# Designing a minibinder against a Corallococcus DUF3224 protein

The target was a DUF3224 domain-containing protein from Corallococcus.

Target sequence: MDTPAKIRFSMANWQEDFFGKGEGGVKLSRTTCTRGFQGDLEGEGVLAYLSDYRADGTCHFVGLERVTGTLLGRQGAFVLNHRGIYAHDTATSDWEVVPGSGTGALKGLRGHGSFVAKHGEDVHDMVLHYRFD

Starting binder sequence: MTLAERKREAIAMLREYIEYAQRANNAGENVDPFDMMFLQAALNHLENAPDDDEELIEYYERLVRNDPALRRYFRR

The two are predicted to dock like this:
Amino acid sequence: MDTPAKIRFSMANWQEDFFGKGEGGVKLSRTTCTRGFQGDLEGEGVLAYLSDYRADGTCHFVGLERVTGTLLGRQGAFVLNHRGIYAHDTATSDWEVVPGSGTGALKGLRGHGSFVAKHGEDVHDMVLHYRFD
Amino acid sequence: MTLAERKREAIAMLREYIEYAQRANNAGENVDPFDMMFLQAALNHLENAPDDDEELIEYYERLVRNDPALRRYFRR
């Protein structure tokens, strides 16, 4: 049974470069940024996305993020993988704790989560459903 | 204005928003990657639209004129 952690996050320190440009204006990008976490998780994440901007106005992205902080009193670090899509005005993303990535008091951490975020909002909500192996 | 001219104007406005956000980022302002993802996706969509796609052109015209979130990046 996974335990919910209620978390708010913001994103900062954006850097993006484009590559893999093709016909019809399609392009790939590499993005680095950071996340700040508040709530049941307090800490920071360092995140990279690879993104696929399509002619139909969608963007499909994957990412890896190292999170360092405190999850309900447990100090450590872990890695999230990200998978998502941007369409219209909304990003939808799923995350999973990379098995074996937890350190310190977070050793053995497993979990997953998702969020729906709109452009123009500075703070976003998420729930991480976690357990320890 | 013709639809093609309206499309070009909407594209120009999207490009201005992207440039402004890039300058703000370079000056140390906090730019949310989802805002940039929105702008880049919108630009790509409109640039690839036929010049006679009235529905899509009108959609992006309304977006660039009326979206309050975009105005925080456009300061003149």
């Amino acid at each position: 049974m996974d335990t919910p952690a209620k978390i708010r996050f913001s994103m900062a320190n954006w850097q993006e470069d484009f590559f893999g440009k093709g016909e019809g204006g399609v392009k790939l990008s590499r993005t680095t940024c950071t996340r700040g976490f508040q709530g049941d998780l307090e800490g920071e994440g360092v995140l990279a996305y690879l993104s696929d901007y399509r002619a139909d106005g969608t963007c499909h992205f994957v990412g890896l993020e190292r999170v360092t902080g405190t999850l309900l009193g447990r100090q450590g670090a872990f890695v999230l993988n990200h998978r998502g899509i941007y369409a219209h005005d909304t990003a939808t993303s799923d995350w999973e704790v990379v098995p074996g990535s937890g350190t310190g008091a977070l050793k053995g951490l497993r979990g997953h989560g998702s969020f729906v975020a709109k452009h123009g909002e500075d703070v976003h909500d998420m729930v991480l459903h976690y357990r320890f192996d | 204005m013709t639809l093609a001219e309206r499309k070009r104007e909407a594209i120009a406005m999207l490009r201005e928003y992207i440039e402004y956000a890039q300058r703000a980022n370079n000056a140390g302002e906090n730019v949310d990657p989802f805002d940039m993802m929105f702008l880049q996706a919108a630009l790509n969509h409109l640039e690839n639209a036929p010049d006679d796609d009235e529905e899509l052109i009108e959609y992006y015209e309304r977006l660039v004129r009326n979206d309050p979130a975009l105005r925080r990046y456009f300061r003149r």

All structures and binding outcomes described here were computed, and none was measured in the laboratory.

## Design 1: N48I and R72A

In the starting binder, the first parent sequence, N48 lay against target G24 and A55 and hydrogen-bonded to the G24 backbone. Binder R72 formed a salt bridge with target D122 and a hydrogen bond to the G120 backbone.

Predicted affinity was lower, and the parent stayed. I48 rested against the same loops without the hydrogen bond, while A72 lost contact. Isoleucine may suit exposed backbone poorly, though neither mutation was tested alone.

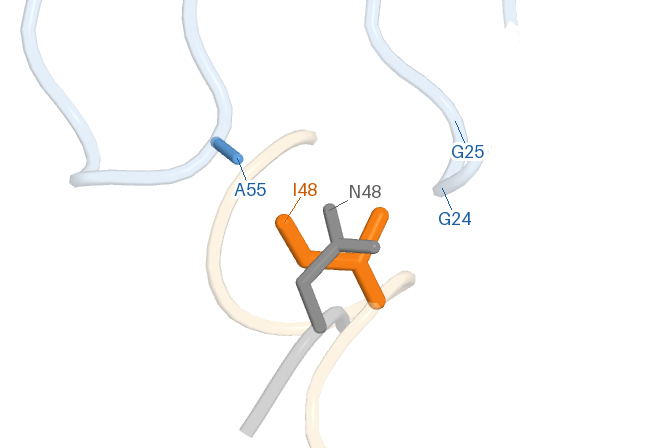
N48I near target G24, G25 and A55, with the old side chain gray, the new one orange and target residues blue. These views use one predicted model apiece and draw its polar contacts as dashes; the discussion ignores those that don't recur across predictions.

## Design 2: P33A, F34W and Q40L

All three mutations fell in binder helix 2. P33 touched target M11, W14 and C33, and F34 sat among target M11, A91, F115, A117 and H124. Q40 lay against target F18 and Y53 and hydrogen-bonded to K27.

The design was dropped, with much lower predicted affinity. A33 retained only M11, W34 additionally reached F61, and L40 lost the hydrogen bond. Reduced packing at 33 or crowding at 34 could have been responsible.

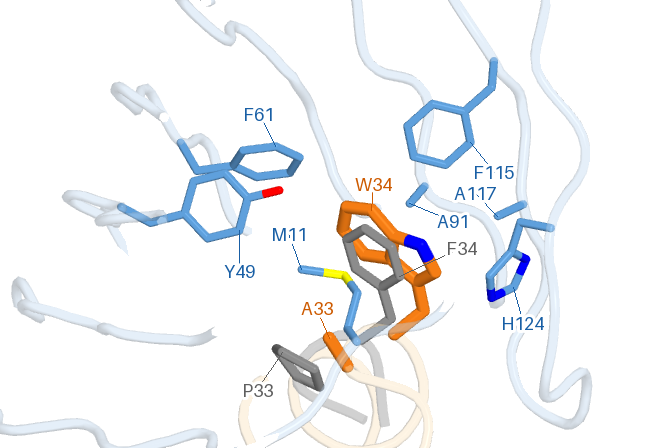
F34W and P33A with target M11, F61, A91, F115, A117 and H124.

## Design 3: D35Y and Y59V

Binder D35 hydrogen-bonded to the backbone of target G120. Y59, in binder helix 3, had no lasting contact with the target.

Predicted affinity was essentially unchanged, so the parent stayed. Y35 leaned on target H119, and V59 remained outside the interface. Ring packing may have compensated for the lost hydrogen bond.

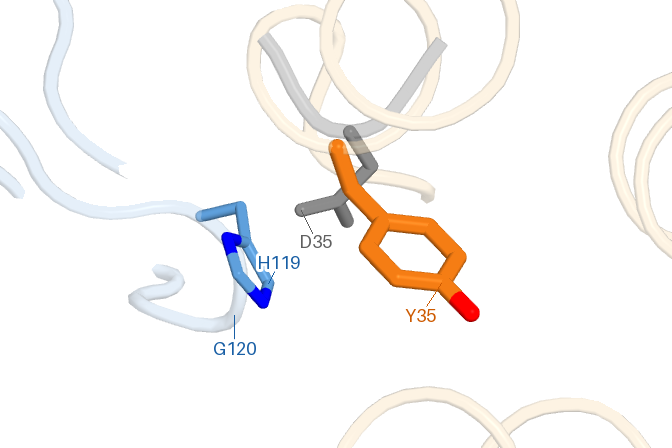
D35Y beside target H119 and G120.

## Design 4: Q40I and R72I

These mutations replaced the binder's hydrogen-bonding partners for target K27 (Q40) and G120 (R72), the latter also salt-bridged to D122.

The parent was kept, as predicted affinity hardly moved. I40 still met target F18 and Y53, and I72 touched nothing consistently. These polar links therefore seemed dispensable, which cast suspicion on N48I in design 1.

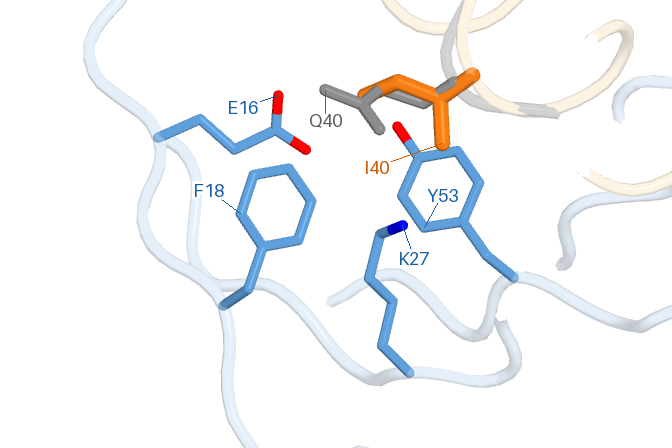
Q40I among target E16, F18, K27 and Y53.

## Design 5: F34Y and A69V

Binder F34 occupied the largely hydrophobic patch around target M11 and F115. A69, in binder helix 4, only grazed target H119 and G120.

Predicted affinity stayed level, and neither mutation was retained. Y34 kept phenylalanine's contacts, and V69 settled against H119 and G120. The patch apparently had room for a hydroxyl, while the extra loop packing brought no evident benefit.

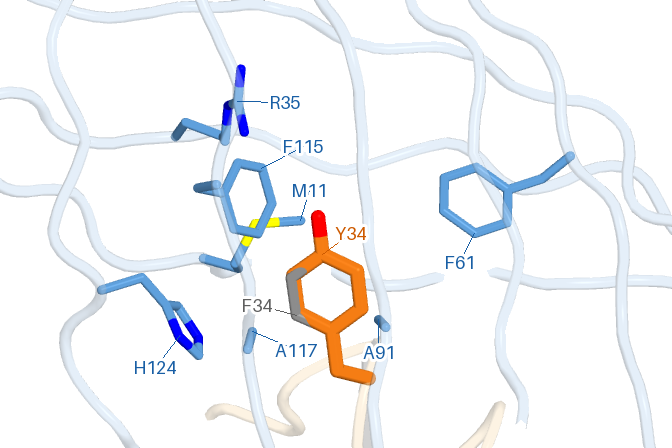
F34Y with target M11, A91, F115, A117 and H124.

## Design 6: Q22E, D32G and R72E

Binder Q22, in helix 1, rested on target W14, and the binder's loop residue D32 hydrogen-bonded to target H124. R72 paired with target D122 and G120.

There was no clear change in predicted affinity, and the parent stayed. None of the new residues held a stable target contact. Even a charge reversal at 72 was tolerated, perhaps because water competes for such peripheral polar interactions.

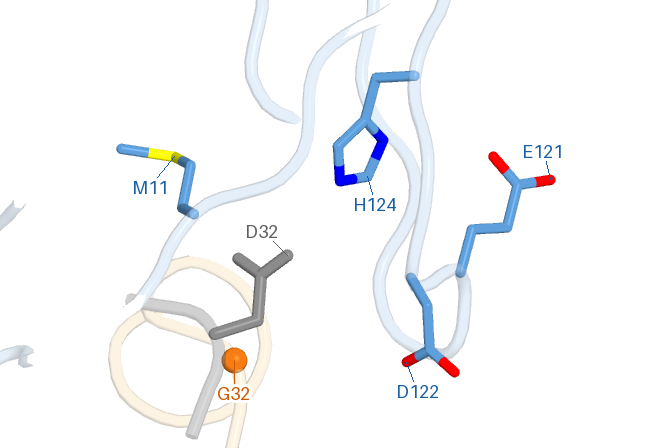
D32G near target M11, E121, D122 and H124.

## Design 7: D32E, A41E and N48H

Binder D32 bonded to target H124, the small A41 fitted against target Y53 and Y86, and N48 bonded to the target G24 backbone.

Predicted affinity was far lower, and the design was discarded. E32 made only glancing contacts, H48 preserved the backbone bond, and E41 kept Y86 but lost Y53. Since removing D32's bond had been tolerated, the likeliest cause was a longer, charged side chain squeezed in at 41, although this was not isolated.

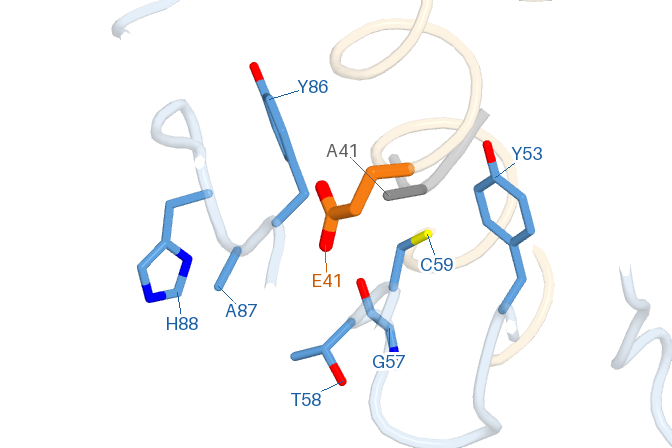
A41E among target Y53, G57, C59 and Y86.

## Design 8: N30L and M37F

The binder's loop residue N30 hydrogen-bonded to the target M11 backbone and touched A12. M37, in helix 2, reached among target Y53, C59, F61 and Y86.

The pair gave lower predicted affinity and was not kept. L30 lost contact, while F37 added target W14 and Y49. The rigid ring may have displaced its neighbors, as binder P33 lost target C33 and binder Q40 lost target K27.

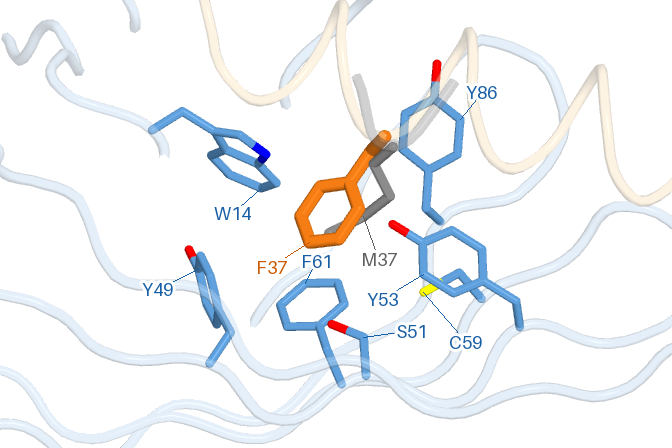
M37F with target W14, Y49, Y53, C59, F61 and Y86.

## Design 9: M37Q and R72N

Binder M37 sat in the target's aromatic pocket around F61 and Y86, and R72 engaged target G120 and D122.

Predicted affinity was about the same, leaving the parent in place. Q37 retained F61 and Y86, while N72 had no regular partner. Glutamine is polar but shares methionine's slender, flexible shape, suggesting that fit mattered more than hydrophobicity at 37.

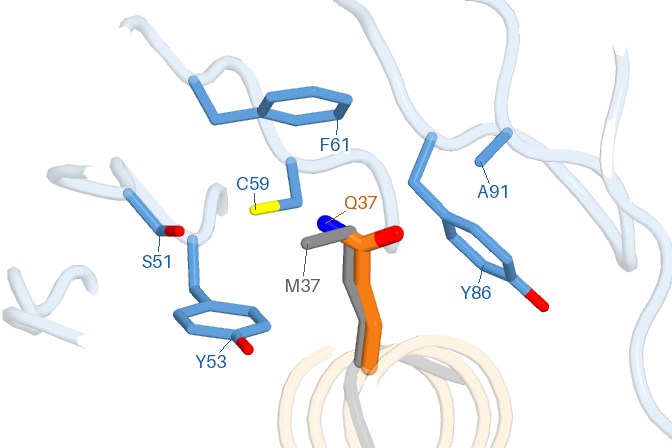
M37Q among target Y53, C59, F61 and Y86.

## Design 10: P33L and R72K

P33, at the start of binder helix 2, touched target M11, W14 and C33. Binder R72 bonded to target G120 and D122.

Predicted affinity was higher, and this design became the parent sequence. L33 kept M11 and W14 and traded C33 for T31 and Y49, while K72 kept only the salt bridge. Binder N25 and the V31 backbone gained hydrogen bonds to target W14. Given the tolerance at 72, leucine probably supplied the gain by filling the surface better and freeing the backbone from proline's constraint.

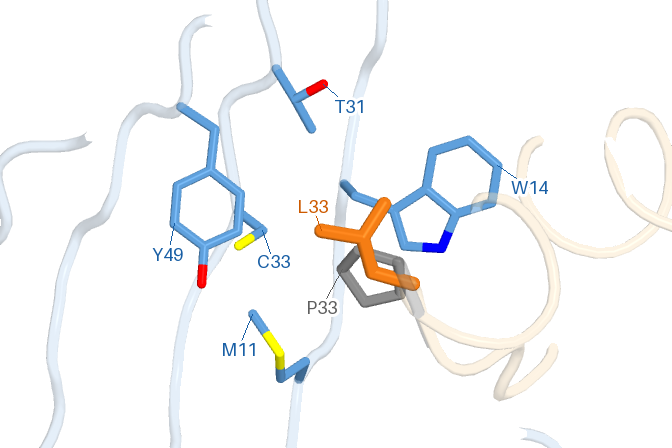
P33L with target M11, W14, T31, C33 and Y49.

## Design 11: L33M and M37F

Binder L33 contacted target M11, W14, T31 and Y49, and M37 contacted target Y53, C59, F61 and Y86.

With lower predicted affinity, the design was set aside. M33 lost T31, and F37 gained Y49 but lost Y53 and C59. Phenylalanine at 37 had now accompanied a decline with different partner mutations, strengthening the inference that it fitted poorly.

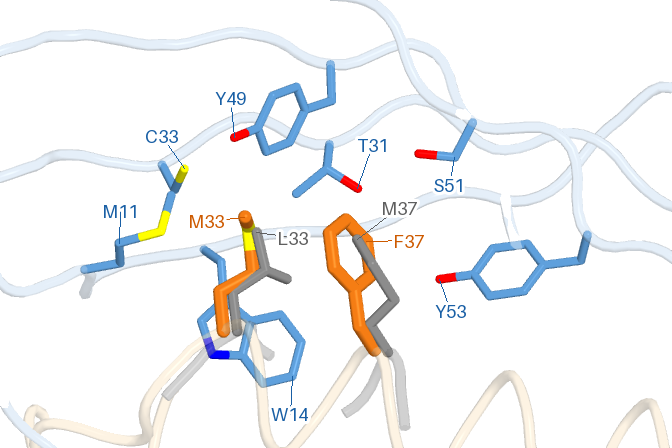
M37F and L33M near target M11, W14, T31, Y49 and Y53.

## Design 12: Y17L, Q40Y and L70A

Binder Q40 lay against target F18 and Y53 and bonded to K27. Y17 in binder helix 1 and L70 in helix 4 had no persistent target contacts.

The result was higher predicted affinity, and all three mutations were carried forward. Y40 kept F18 and Y53 and added E16, giving up the K27 bond. L17 and A70 stayed off the target, and some binder contacts with target W14 were lost. A broad ring plausibly covered the aromatic patch better, though the other mutations may have helped indirectly.

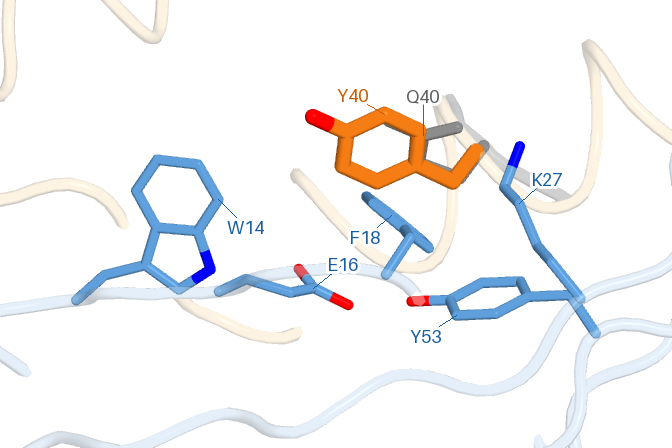
Q40Y with target E16, F18, K27 and Y53.

## Design 13: R8Q and F74Y

Neither R8 in binder helix 1 nor F74 in the binder's terminal loop contacted the target consistently.

Predicted affinity came out higher, making this the new parent sequence. Q8 and Y74 also remained away from the interface, and the contacts did not explain the gain.

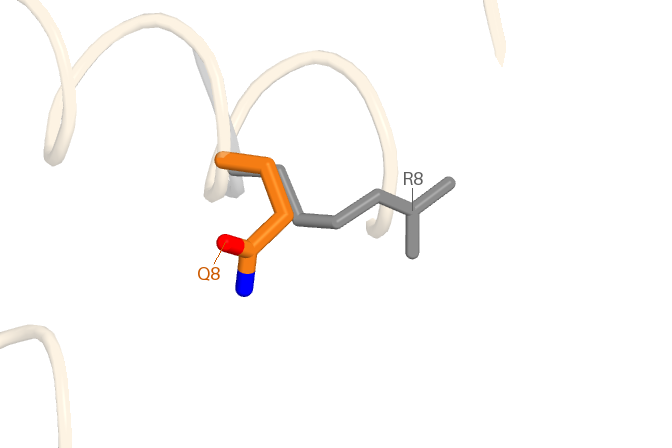
R8Q, with no target residue close enough to be drawn.

## Design 14: E16Q, A41S and H45E

Binder E16 lay outside the interface, and A41 touched target Y53. H45, in binder helix 2, rested against target D56 and G57 and hydrogen-bonded to the D56 backbone.

Little changed in predicted affinity, so the parent stayed. Q16 made no contact, S41 shifted to G57, and E45 touched D56 without the hydrogen bond. Serine was presumably small enough for 41, and the bond at 45 appeared inessential.

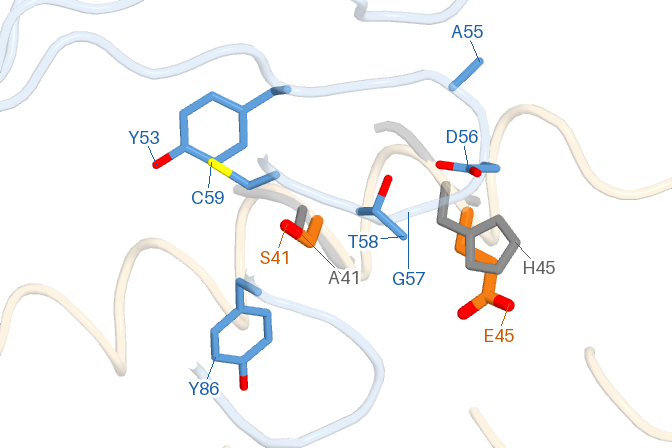
H45E and A41S near target Y53, D56 and G57.

## Design 15: Y40Q and K72R

Both mutations restored starting residues. Binder Y40 covered target E16, F18 and Y53, and K72 formed a salt bridge with target D122.

Predicted affinity was lower, and the parent was retained. Q40 regained the K27 bond but lost E16, while R72 bonded to the G120 backbone without the salt bridge. Because 72 had accepted many residues, this supported the value of tyrosine at 40 without proving it.

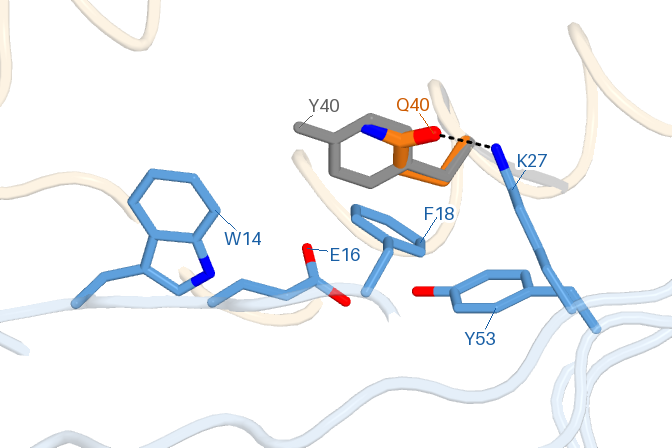
Y40Q among target E16, F18, K27 and Y53.

## Design 16: E29A and A41S

The binder's loop residue E29 had no stable target partner, while A41 touched target Y53.

Predicted affinity matched the parent's closely, and neither mutation was adopted. A29 stayed clear of the target, and S41 again moved to G57. This reinforced the idea that a small residue at 41 could be either polar or nonpolar.

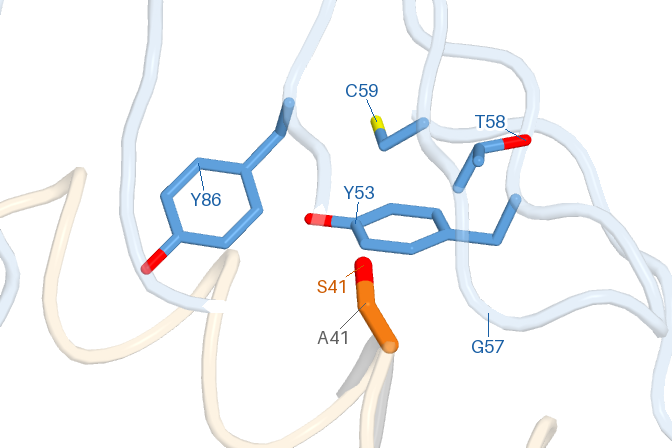
A41S near target Y53, G57 and Y86.

## Design 17: L33K and F38S

In binder helix 2, L33 contacted target M11, T31 and Y49, and F38 lay against target Y86 and H119.

Predicted affinity was much lower, and the parent stayed. K33 lost T31, touched W14 and hydrogen-bonded to Y49, while S38 kept its neighbors and bonded to H119. The new bonds probably could not repay the cost of burying a charge, removing an aromatic ring, or both.

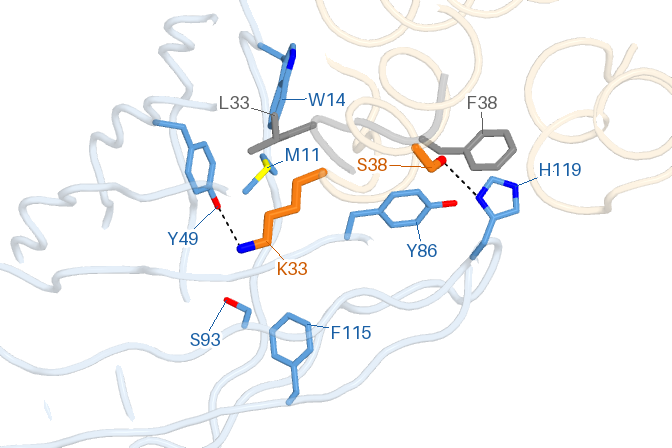
L33K and F38S with target M11, W14, Y49, Y86 and H119.

## The final binder

Design 13 was the best overall, with a confidently modelled interface and far higher predicted affinity than the start. It carried R8Q, Y17L, P33L, Q40Y, L70A, R72K and F74Y.

Final binder sequence: MTLAERKQEAIAMLRELIEYAQRANNAGENVDLFDMMFLYAALNHLENAPDDDEELIEYYERLVRNDPAARKYYRR

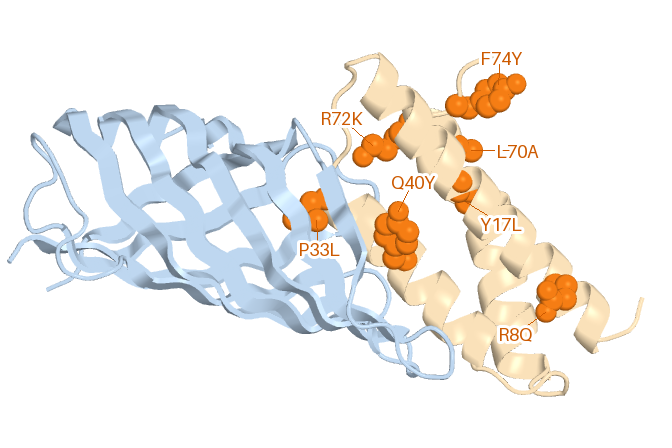
The final complex, with the target pale blue, the binder pale orange and side chains that differ from the start as orange spheres.

## What this target wants from a binder

The predictions favored well-fitted, largely hydrophobic side chains along binder helix 2. These were leucine at 33 against target M11, T31 and Y49, phenylalanine or tyrosine at 34 near target F115, and a slender methionine or glutamine at 37 beside target F61 and Y86. They also favored keeping phenylalanine at 38 against target Y86 and H119, tyrosine at 40 over target F18 and Y53, and a small residue at 41.

At the edges, binder N48's bond to the target G24 backbone looked worth keeping, whereas binder positions 22, 32, 35, 45 and 72 tolerated the loss of their original contacts.

The predictions argued against charge at 33 or 41, phenylalanine at 37 and isoleucine at 48, and less clearly against alanine or methionine at 33, tryptophan at 34 and serine at 38. Since mutations were always combined, each assignment remained an inference. Overall, the modelled affinity seemed to depend more on fitting the target's aromatic surface than on adding hydrogen bonds.